The target is a DUF4351 domain-containing protein from Cyanophyceae.

Target sequence: MKLSPLFSQRLEEATQSGKQEGRREILENLLVFRFGQLDDQLEVIIEQIMELPKEDLNRLILKLSSLSRDELLARFGGKN

Starting antibody Fv, numbered sequentially along each chain: VH: EVQLVESGGGVVQPGRSLRLSCAASGFTFSKHAMHWVRQAPGRGLEWVAVISYDGGYTHYVDSVKGRFTISRDNSKNTLYLQMNSLRAEDTAVYFCASIPIDGFPYKGYWGQGTLVTVSS VL: DIQMTQSPSSLSASVGDRVTITCRASQSVSNFLNWYQQKPGKAPNLLIFAASKLQSGVPSRFSGSGSGTEFTLTISSLQPEDFAAYYCLQFRRAPNTFGQGTRLEIK

Computed backbone of the complex, before any changes:
Amino acid sequence: MKLSPLFSQRLEEATQSGKQEGRREILENLLVFRFGQLDDQLEVIIEQIMELPKEDLNRLILKLSSLSRDELLARFGGKN
Amino acid sequence: EVQLVESGGGVVQPGRSLRLSCAASGFTFSKHAMHWVRQAPGRGLEWVAVISYDGGYTHYVDSVKGRFTISRDNSKNTLYLQMNSLRAEDTAVYFCASIPIDGFPYKGYWGQGTLVTVSS
Amino acid sequence: DIQMTQSPSSLSASVGDRVTITCRASQSVSNFLNWYQQKPGKAPNLLIFAASKLQSGVPSRFSGSGSGTEFTLTISSLQPEDFAAYYCLQFRRAPNTFGQGTRLEIK
Repeated sequence: MKLSPLFSQRLEEATQSGKQEGRREILENLLVFRFGQLDDQLEVIIEQIMELPKEDLNRLILKLSSLSRDELLARFGGKN
Repeated sequence: EVQLVESGGGVVQPGRSLRLSCAASGFTFSKHAMHWVRQAPGRGLEWVAVISYDGGYTHYVDSVKGRFTISRDNSKNTLYLQMNSLRAEDTAVYFCASIPIDGFPYKGYWGQGTLVTVSS
Repeated sequence: DIQMTQSPSSLSASVGDRVTITCRASQSVSNFLNWYQQKPGKAPNLLIFAASKLQSGVPSRFSGSGSGTEFTLTISSLQPEDFAAYYCLQFRRAPNTFGQGTRLEIK
């Protein structure tokens, strides 16, 4: 499953501008689109994801639609 | 054309149950989180519940937790609300809705609502 | 929970007036803020999404501004069909919350 063309374009624009805030906004919008809203667990995930090197962050965002909530929590949120 | 059509409302006694349905068409239902919103007669809008695109995450307003269950069947493009232990304060028009997110091509849509009346 | 405080609760205005309605959030909702119009007996209609983006088909006299905690809906020149109830919605964090609404009435 892949991001819409509009999301891919916005991710590229935020990456070219170098704005951390733009990439965070894209990530937040994608998560709210998938899950309906943010919560405390998703906030922890966002903070961890935003600390990734930018290439790893971009790869993750592009694959985000194929990762479950449990998968995200296991990788970034301390789910046990 | 996008449509959201609620059904299953009616008049019931306190303590009874109802199941609402929302039939969706004209968009890719399985890619969107879906919401229930209600409006008591003469009152404002109250958000009730959300379900994630795959059904794996739900959240509810405190006043319905433990009594209402939101669910979806993506193969039938249908959203549900199971309402148990109904109370008079649950009397409202219930809408299903999608919320538009910046960066996605789909618009936010609302159904026309279904009336639930809880009275003796 | 994020509280949305909408003001005013009601407003009387004349056709042609400029009208401003505000919503304040108890904590940041970024741009996850929509504005809706609702006429009696009807479902709400989306006017503004992402705080400031005009929905397709909505007249340009409607505009939205703000981010974070303070948001404004403006109608630049009020028309007869604009007399309705107006609501903001935050959907950044569960539970999603509406403002209590503003009834806009003809003077």

Every structure and every effect on binding described here is a computed prediction, not a measurement.

## Round 1: VL R92->I

Is there any binding benefit from VL R92->I? None, it is a predicted liability. In CDR-L3, the arginine forms salt bridges with target E28 and E43 and lies against target L38, sharing a backbone hydrogen bond with it, though it also sits near the like-charged target R24. The isoleucine variant cannot be placed reliably on the target, so the cause stays open. The starting design remains the parent sequence.

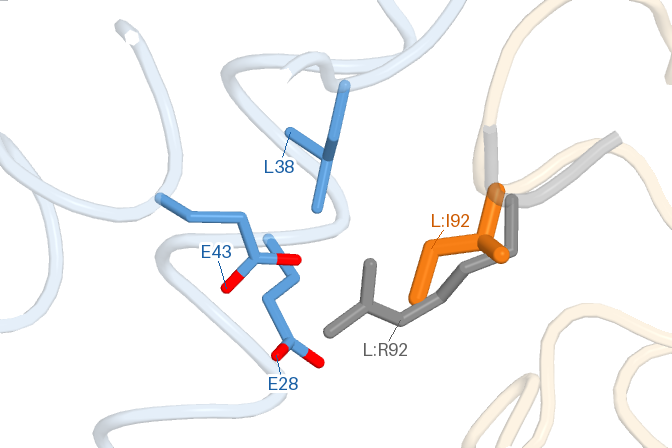
VL R92->I beside target E28, L38 and E43, with the old side chain gray, the new one orange and target residues blue. These views use one predicted model apiece and draw its polar contacts as dashes; the text counts only contacts that most of the models share.

## Round 2: VH I101->F

Is VH I101->F bad news for binding? Yes, predicted binding suffers. This CDR-H3 isoleucine rests on target N29, V32 and F33, along a helix. With phenylalanine, no dependable bound structure emerges, possibly because the ring is too bulky for this spot. Isoleucine stays.

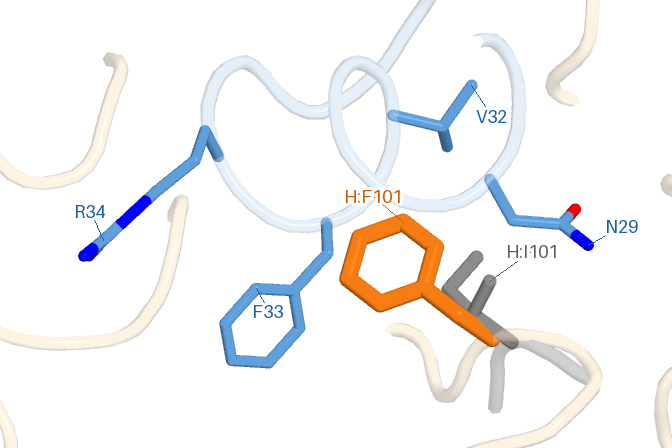
VH I101->F with target N29, V32, F33 and R34.

## Round 3: VH Y57->F

Does VH Y57->F gain or lose affinity? Neither, by prediction. The CDR-H2 tyrosine touches target Q37 and R69 and hydrogen-bonds to target D39. Phenylalanine lacks the hydroxyl and settles against target F35, D39 and R69, while VH K31 picks up target M1. The hydrogen bond seems dispensable, or offset by the new packing. The parent sequence is unchanged.

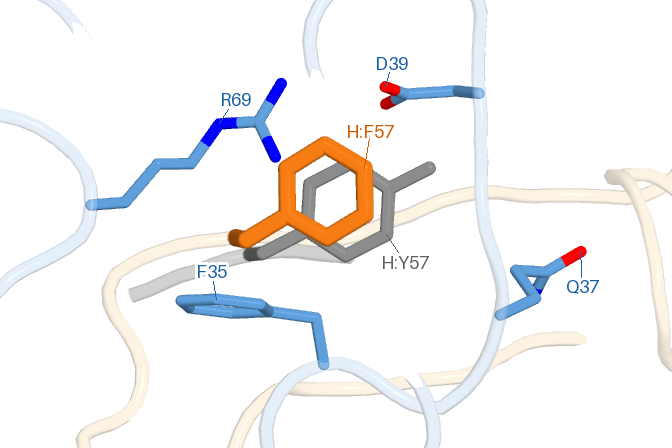
VH Y57->F with target F35, Q37, D39 and R69.

## Round 4: VH K31->S

True or false: VH K31->S strengthens binding? False, modelled binding is essentially unchanged. The CDR-H1 lysine only grazes target M1 and F33, and serine meets both more closely. That extra contact apparently adds little, and lysine is retained.

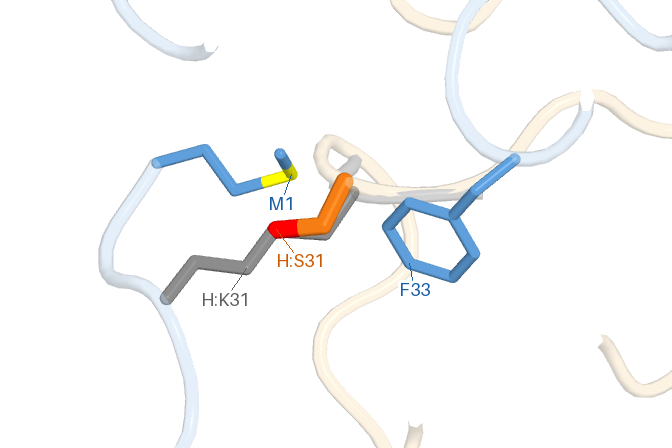
VH K31->S with target M1 and F33.

## Round 5: VL R92->F

Is VL R92->F better, worse or a tie? A predicted tie. Phenylalanine gives up the salt bridges to target E28 and E43, removes the like charge near target R24, and keeps both the packing and the backbone bond with target L38. Lost charge alone is therefore unlikely to explain the isoleucine result. Perhaps isoleucine, which branches close to the backbone, fits poorly against target L38. Arginine stays.

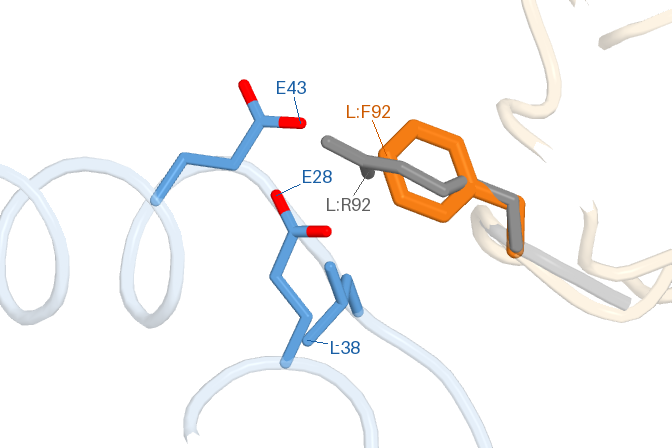
VL R92->F with target E28, L38 and E43.

## Round 6: VH H32->Q

What is the expected outcome of VH H32->Q? Binding is likely improved over the parent sequence. Both side chains lie against target F33 from CDR-H1, so the visible differences are elsewhere. Neighbouring VH A33 gains a backbone hydrogen bond with target F33, VH K31 reaches target M1, and VL R93 meets target D39. Hydrogen bonds from VH Y57 to target D39 and from VL A94 to target L38 are lost. Glutamine may let its loop sit better on the helix. The replacement joins the parent sequence.

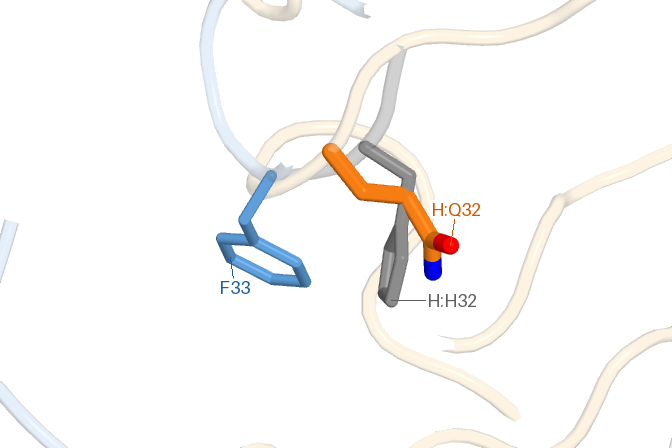
VH H32->Q with target F33.

## Round 7: VL N96->L

Does VL N96->L bring any binding benefit? Yes, a predicted one. The CDR-L3 asparagine hydrogen-bonds to target Q37, whereas leucine merely brushes target G36 and Q37. Backbone hydrogen bonds appear from VL A94 to target Q37 and from VH K31 to target R34. Meanwhile, VH Y53 loses a hydrogen bond to target R34, VL N31 loses one to target E25, and VL R93 loses its salt bridge with target E43. This mixed exchange does not clearly explain the gain. Leucine is carried forward.

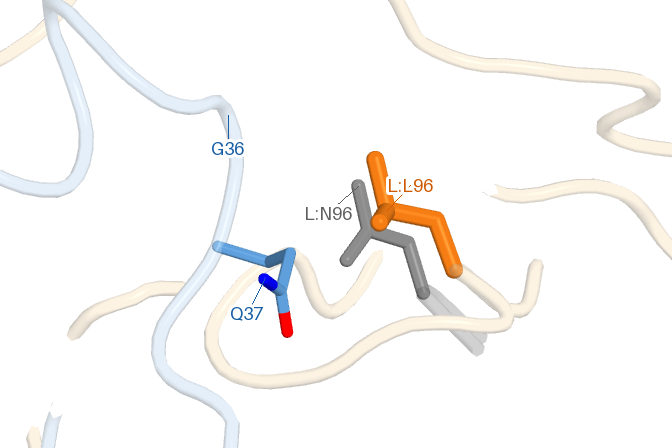
VL N96->L with target G36 and Q37.

## Round 8: VH G103->I

Does VH G103->I spell trouble for binding? No, the prediction is neutral. The CDR-H3 glycine hardly reaches target S4, L6, F7 and R10, while isoleucine presses on target F7, R10, N29 and L30. VH Y53 regains its hydrogen bond to target R34, but VH K31 loses its own, and VH I101 leaves target V32. Gains and losses may cancel. Glycine stays.

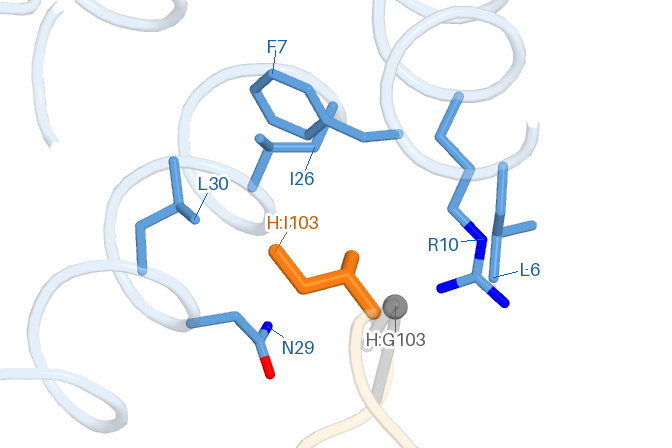
VH G103->I with target F7, R10, N29 and L30.

## Round 9: VH I101->V

Is affinity gained or lost with VH I101->V? Neither is predicted. Valine covers the same target residues, N29, V32 and F33, although VH D102 loses a backbone hydrogen bond to target N29. Together with the phenylalanine result, this suggests that the helix face suits a compact, branched aliphatic side chain. The parent sequence keeps isoleucine.

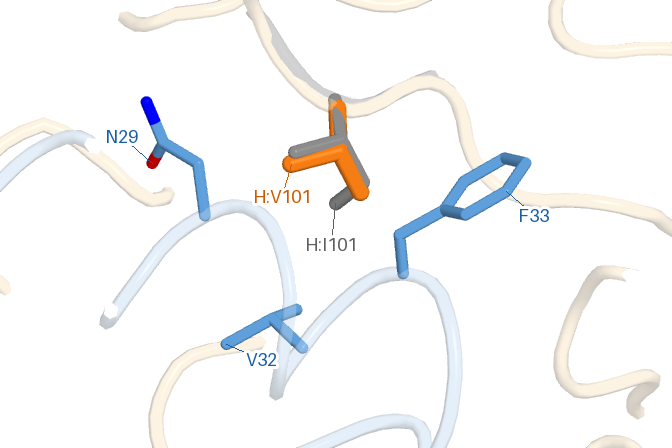
VH I101->V with target N29, V32 and F33.

## Round 10: VH Y57->M

True or false: VH Y57->M strengthens binding? True, computed binding improves. In the parent sequence, tyrosine hydrogen-bonds to target Q37 and D39 and touches target R69. Methionine instead lies against the hydrophobic target F35 and L42. VH H35 gains contact with target G36, and hydrogen bonds form from VH Y53 to target R34 and from VH H59 to target Q37, while the backbone bonds of VH K31 and VL A94 disappear.

Phenylalanine also reaches target F35 but only ties, in an earlier parent sequence. The advantage may therefore come from a flexible chain that can reach target L42 as well. Methionine is carried forward.

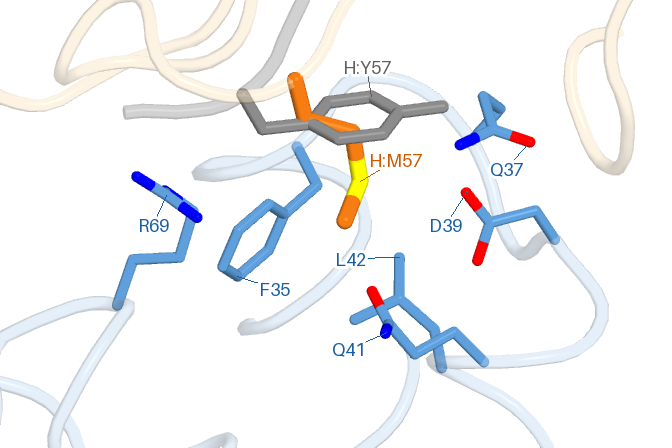
VH Y57->M with target F35, Q37, D39, L42 and R69.

## Round 11: VH G103->I

In the new parent sequence, is VH G103->I better, worse or a tie? Again a predicted tie. Glycine now makes a backbone hydrogen bond to target S4, which isoleucine trades for contact with target F7, N29 and L30. VL F32 gains target N29, but VH F104 loses target F7, so isoleucine may partly be taking over its neighbour's job. Glycine is retained.

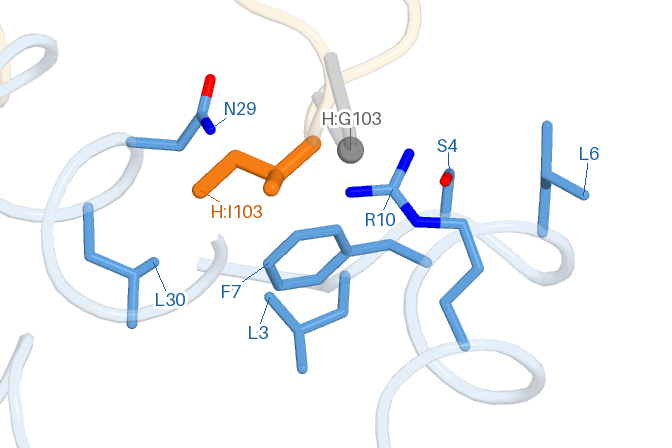
VH G103->I with target S4, F7, N29 and L30.

## Round 12: VL F91->T

What outcome is expected from VL F91->T? Binding is likely impaired. The CDR-L3 phenylalanine rests on target V32, while threonine only skims target V32 and G36. The smaller, more polar side chain probably leaves this hydrophobic spot poorly covered. The replacement is dropped.

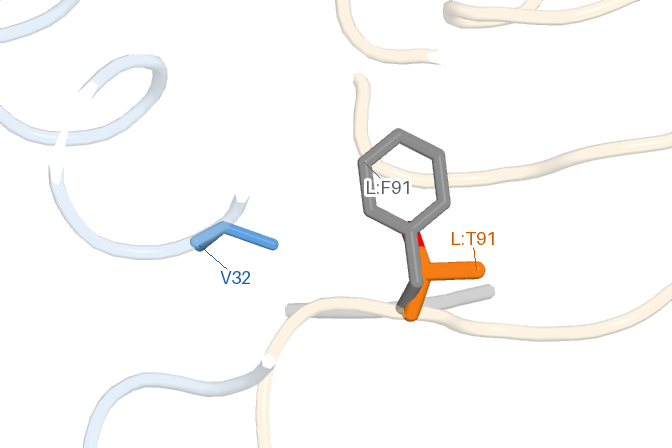
VL F91->T with target V32.

## Round 13: VL A94->L

Is there any binding benefit from VL A94->L? None, it is a large predicted liability. Both side chains touch target Q37 from CDR-L3. With leucine, however, VH H35 leaves target G36, and VH H59 loses its hydrogen bonds to target Q37 and D39. VH F104 adds contacts with target L3 and N29, evidently without making up the loss. The extra bulk probably pushes the target loop away from VH. Alanine stays.

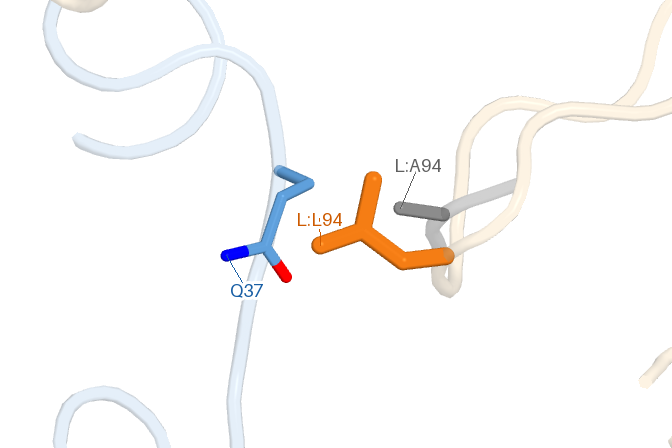
VL A94->L with target Q37.

## Round 14: VH P105->A

Is VH P105->A bad news for binding? No, the predicted effect is neutral. The CDR-H3 proline scarcely meets target S4, and alanine makes no lasting contact. VL F32 gains target N29 as VH F104 loses target F7. The position seems peripheral, and the parent sequence keeps proline.

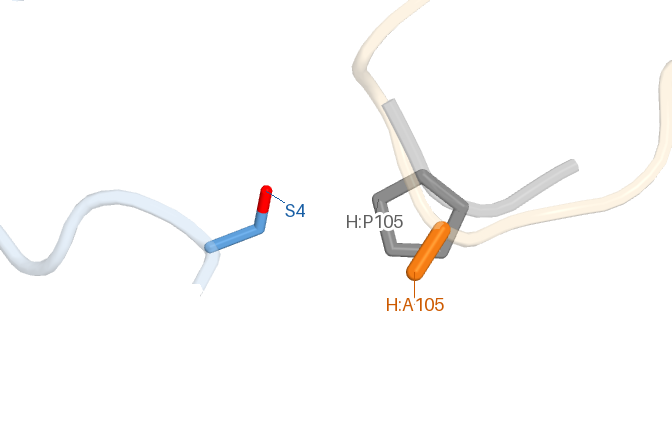
VH P105->A with target S4.

## Round 15: VL F32->L

Does VL F32->L gain or lose affinity? Modelled affinity holds about level. The CDR-L1 phenylalanine spans target E28, V32 and L38, while leucine covers target N29 and V32. VH I101 swaps target V32 for L30, VH V50 gains target G36, and VH F104 gains target M1. Either hydrophobic side chain appears adequate beside target V32. Phenylalanine stays.

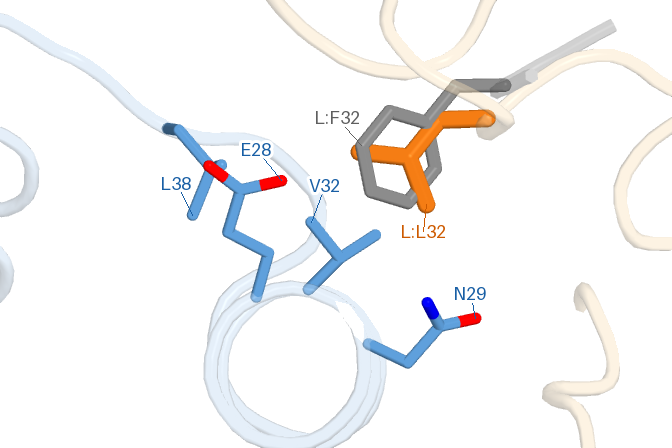
VL F32->L with target E28, N29, V32 and L38.

## Round 16: VH G56->A

True or false: VH G56->A strengthens binding? False, predicted binding gets weaker. The CDR-H2 glycine only grazes target R69, alanine has no stable target contact, and VL A94 gains a backbone hydrogen bond to target Q37. These contacts do not explain the loss. The loop may need a backbone shape that glycine adopts more easily. The replacement is dropped.

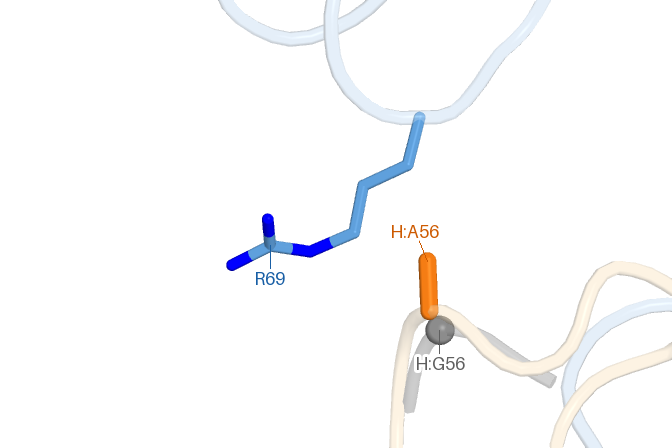
VH G56->A with target R69.

## The resulting design

The best design is the parent sequence from round 10, carrying VH H32->Q/VH Y57->M/VL N96->L. It is predicted to bind far better than the starting design, with moderate confidence in the modelled interface.

Final sequence: VH: EVQLVESGGGVVQPGRSLRLSCAASGFTFSKQAMHWVRQAPGRGLEWVAVISYDGGMTHYVDSVKGRFTISRDNSKNTLYLQMNSLRAEDTAVYFCASIPIDGFPYKGYWGQGTLVTVSS VL: DIQMTQSPSSLSASVGDRVTITCRASQSVSNFLNWYQQKPGKAPNLLIFAASKLQSGVPSRFSGSGSGTEFTLTISSLQPEDFAAYYCLQFRRAPLTFGQGTRLEIK

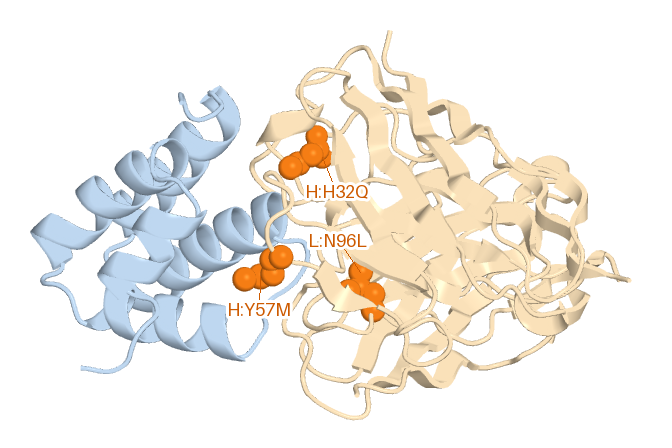
The whole final complex, with the target pale blue, the binder pale orange and side chains that differ from the start as orange spheres.

## What this target wants

The predictions favor hydrophobic cover on the helix around target V32 and F33: isoleucine or valine at VH 101, phenylalanine at VL 91, and phenylalanine or leucine at VL 32. VH F104 also packs against this helix, and VH D102 forms a salt bridge with target R10, though no round tests either.

From target F33 to L38, the modelled interface features backbone hydrogen bonds with VH A33, VH Y53 and VL R92. Around them, the predictions favor glutamine at VH 32, flexible methionine at VH 57 against target F35 and L42, and leucine at VL 96. Arginine and phenylalanine serve about equally at VL 92, so charge there appears optional.

Above all, the predictions favor keeping VL 94 small beside target Q37, where leucine is especially costly. They also argue against phenylalanine at VH 101, isoleucine at VL 92, threonine at VL 91 and alanine in place of VH G56. Added contact alone, as at VH 31 or VH 103, brings no predicted gain.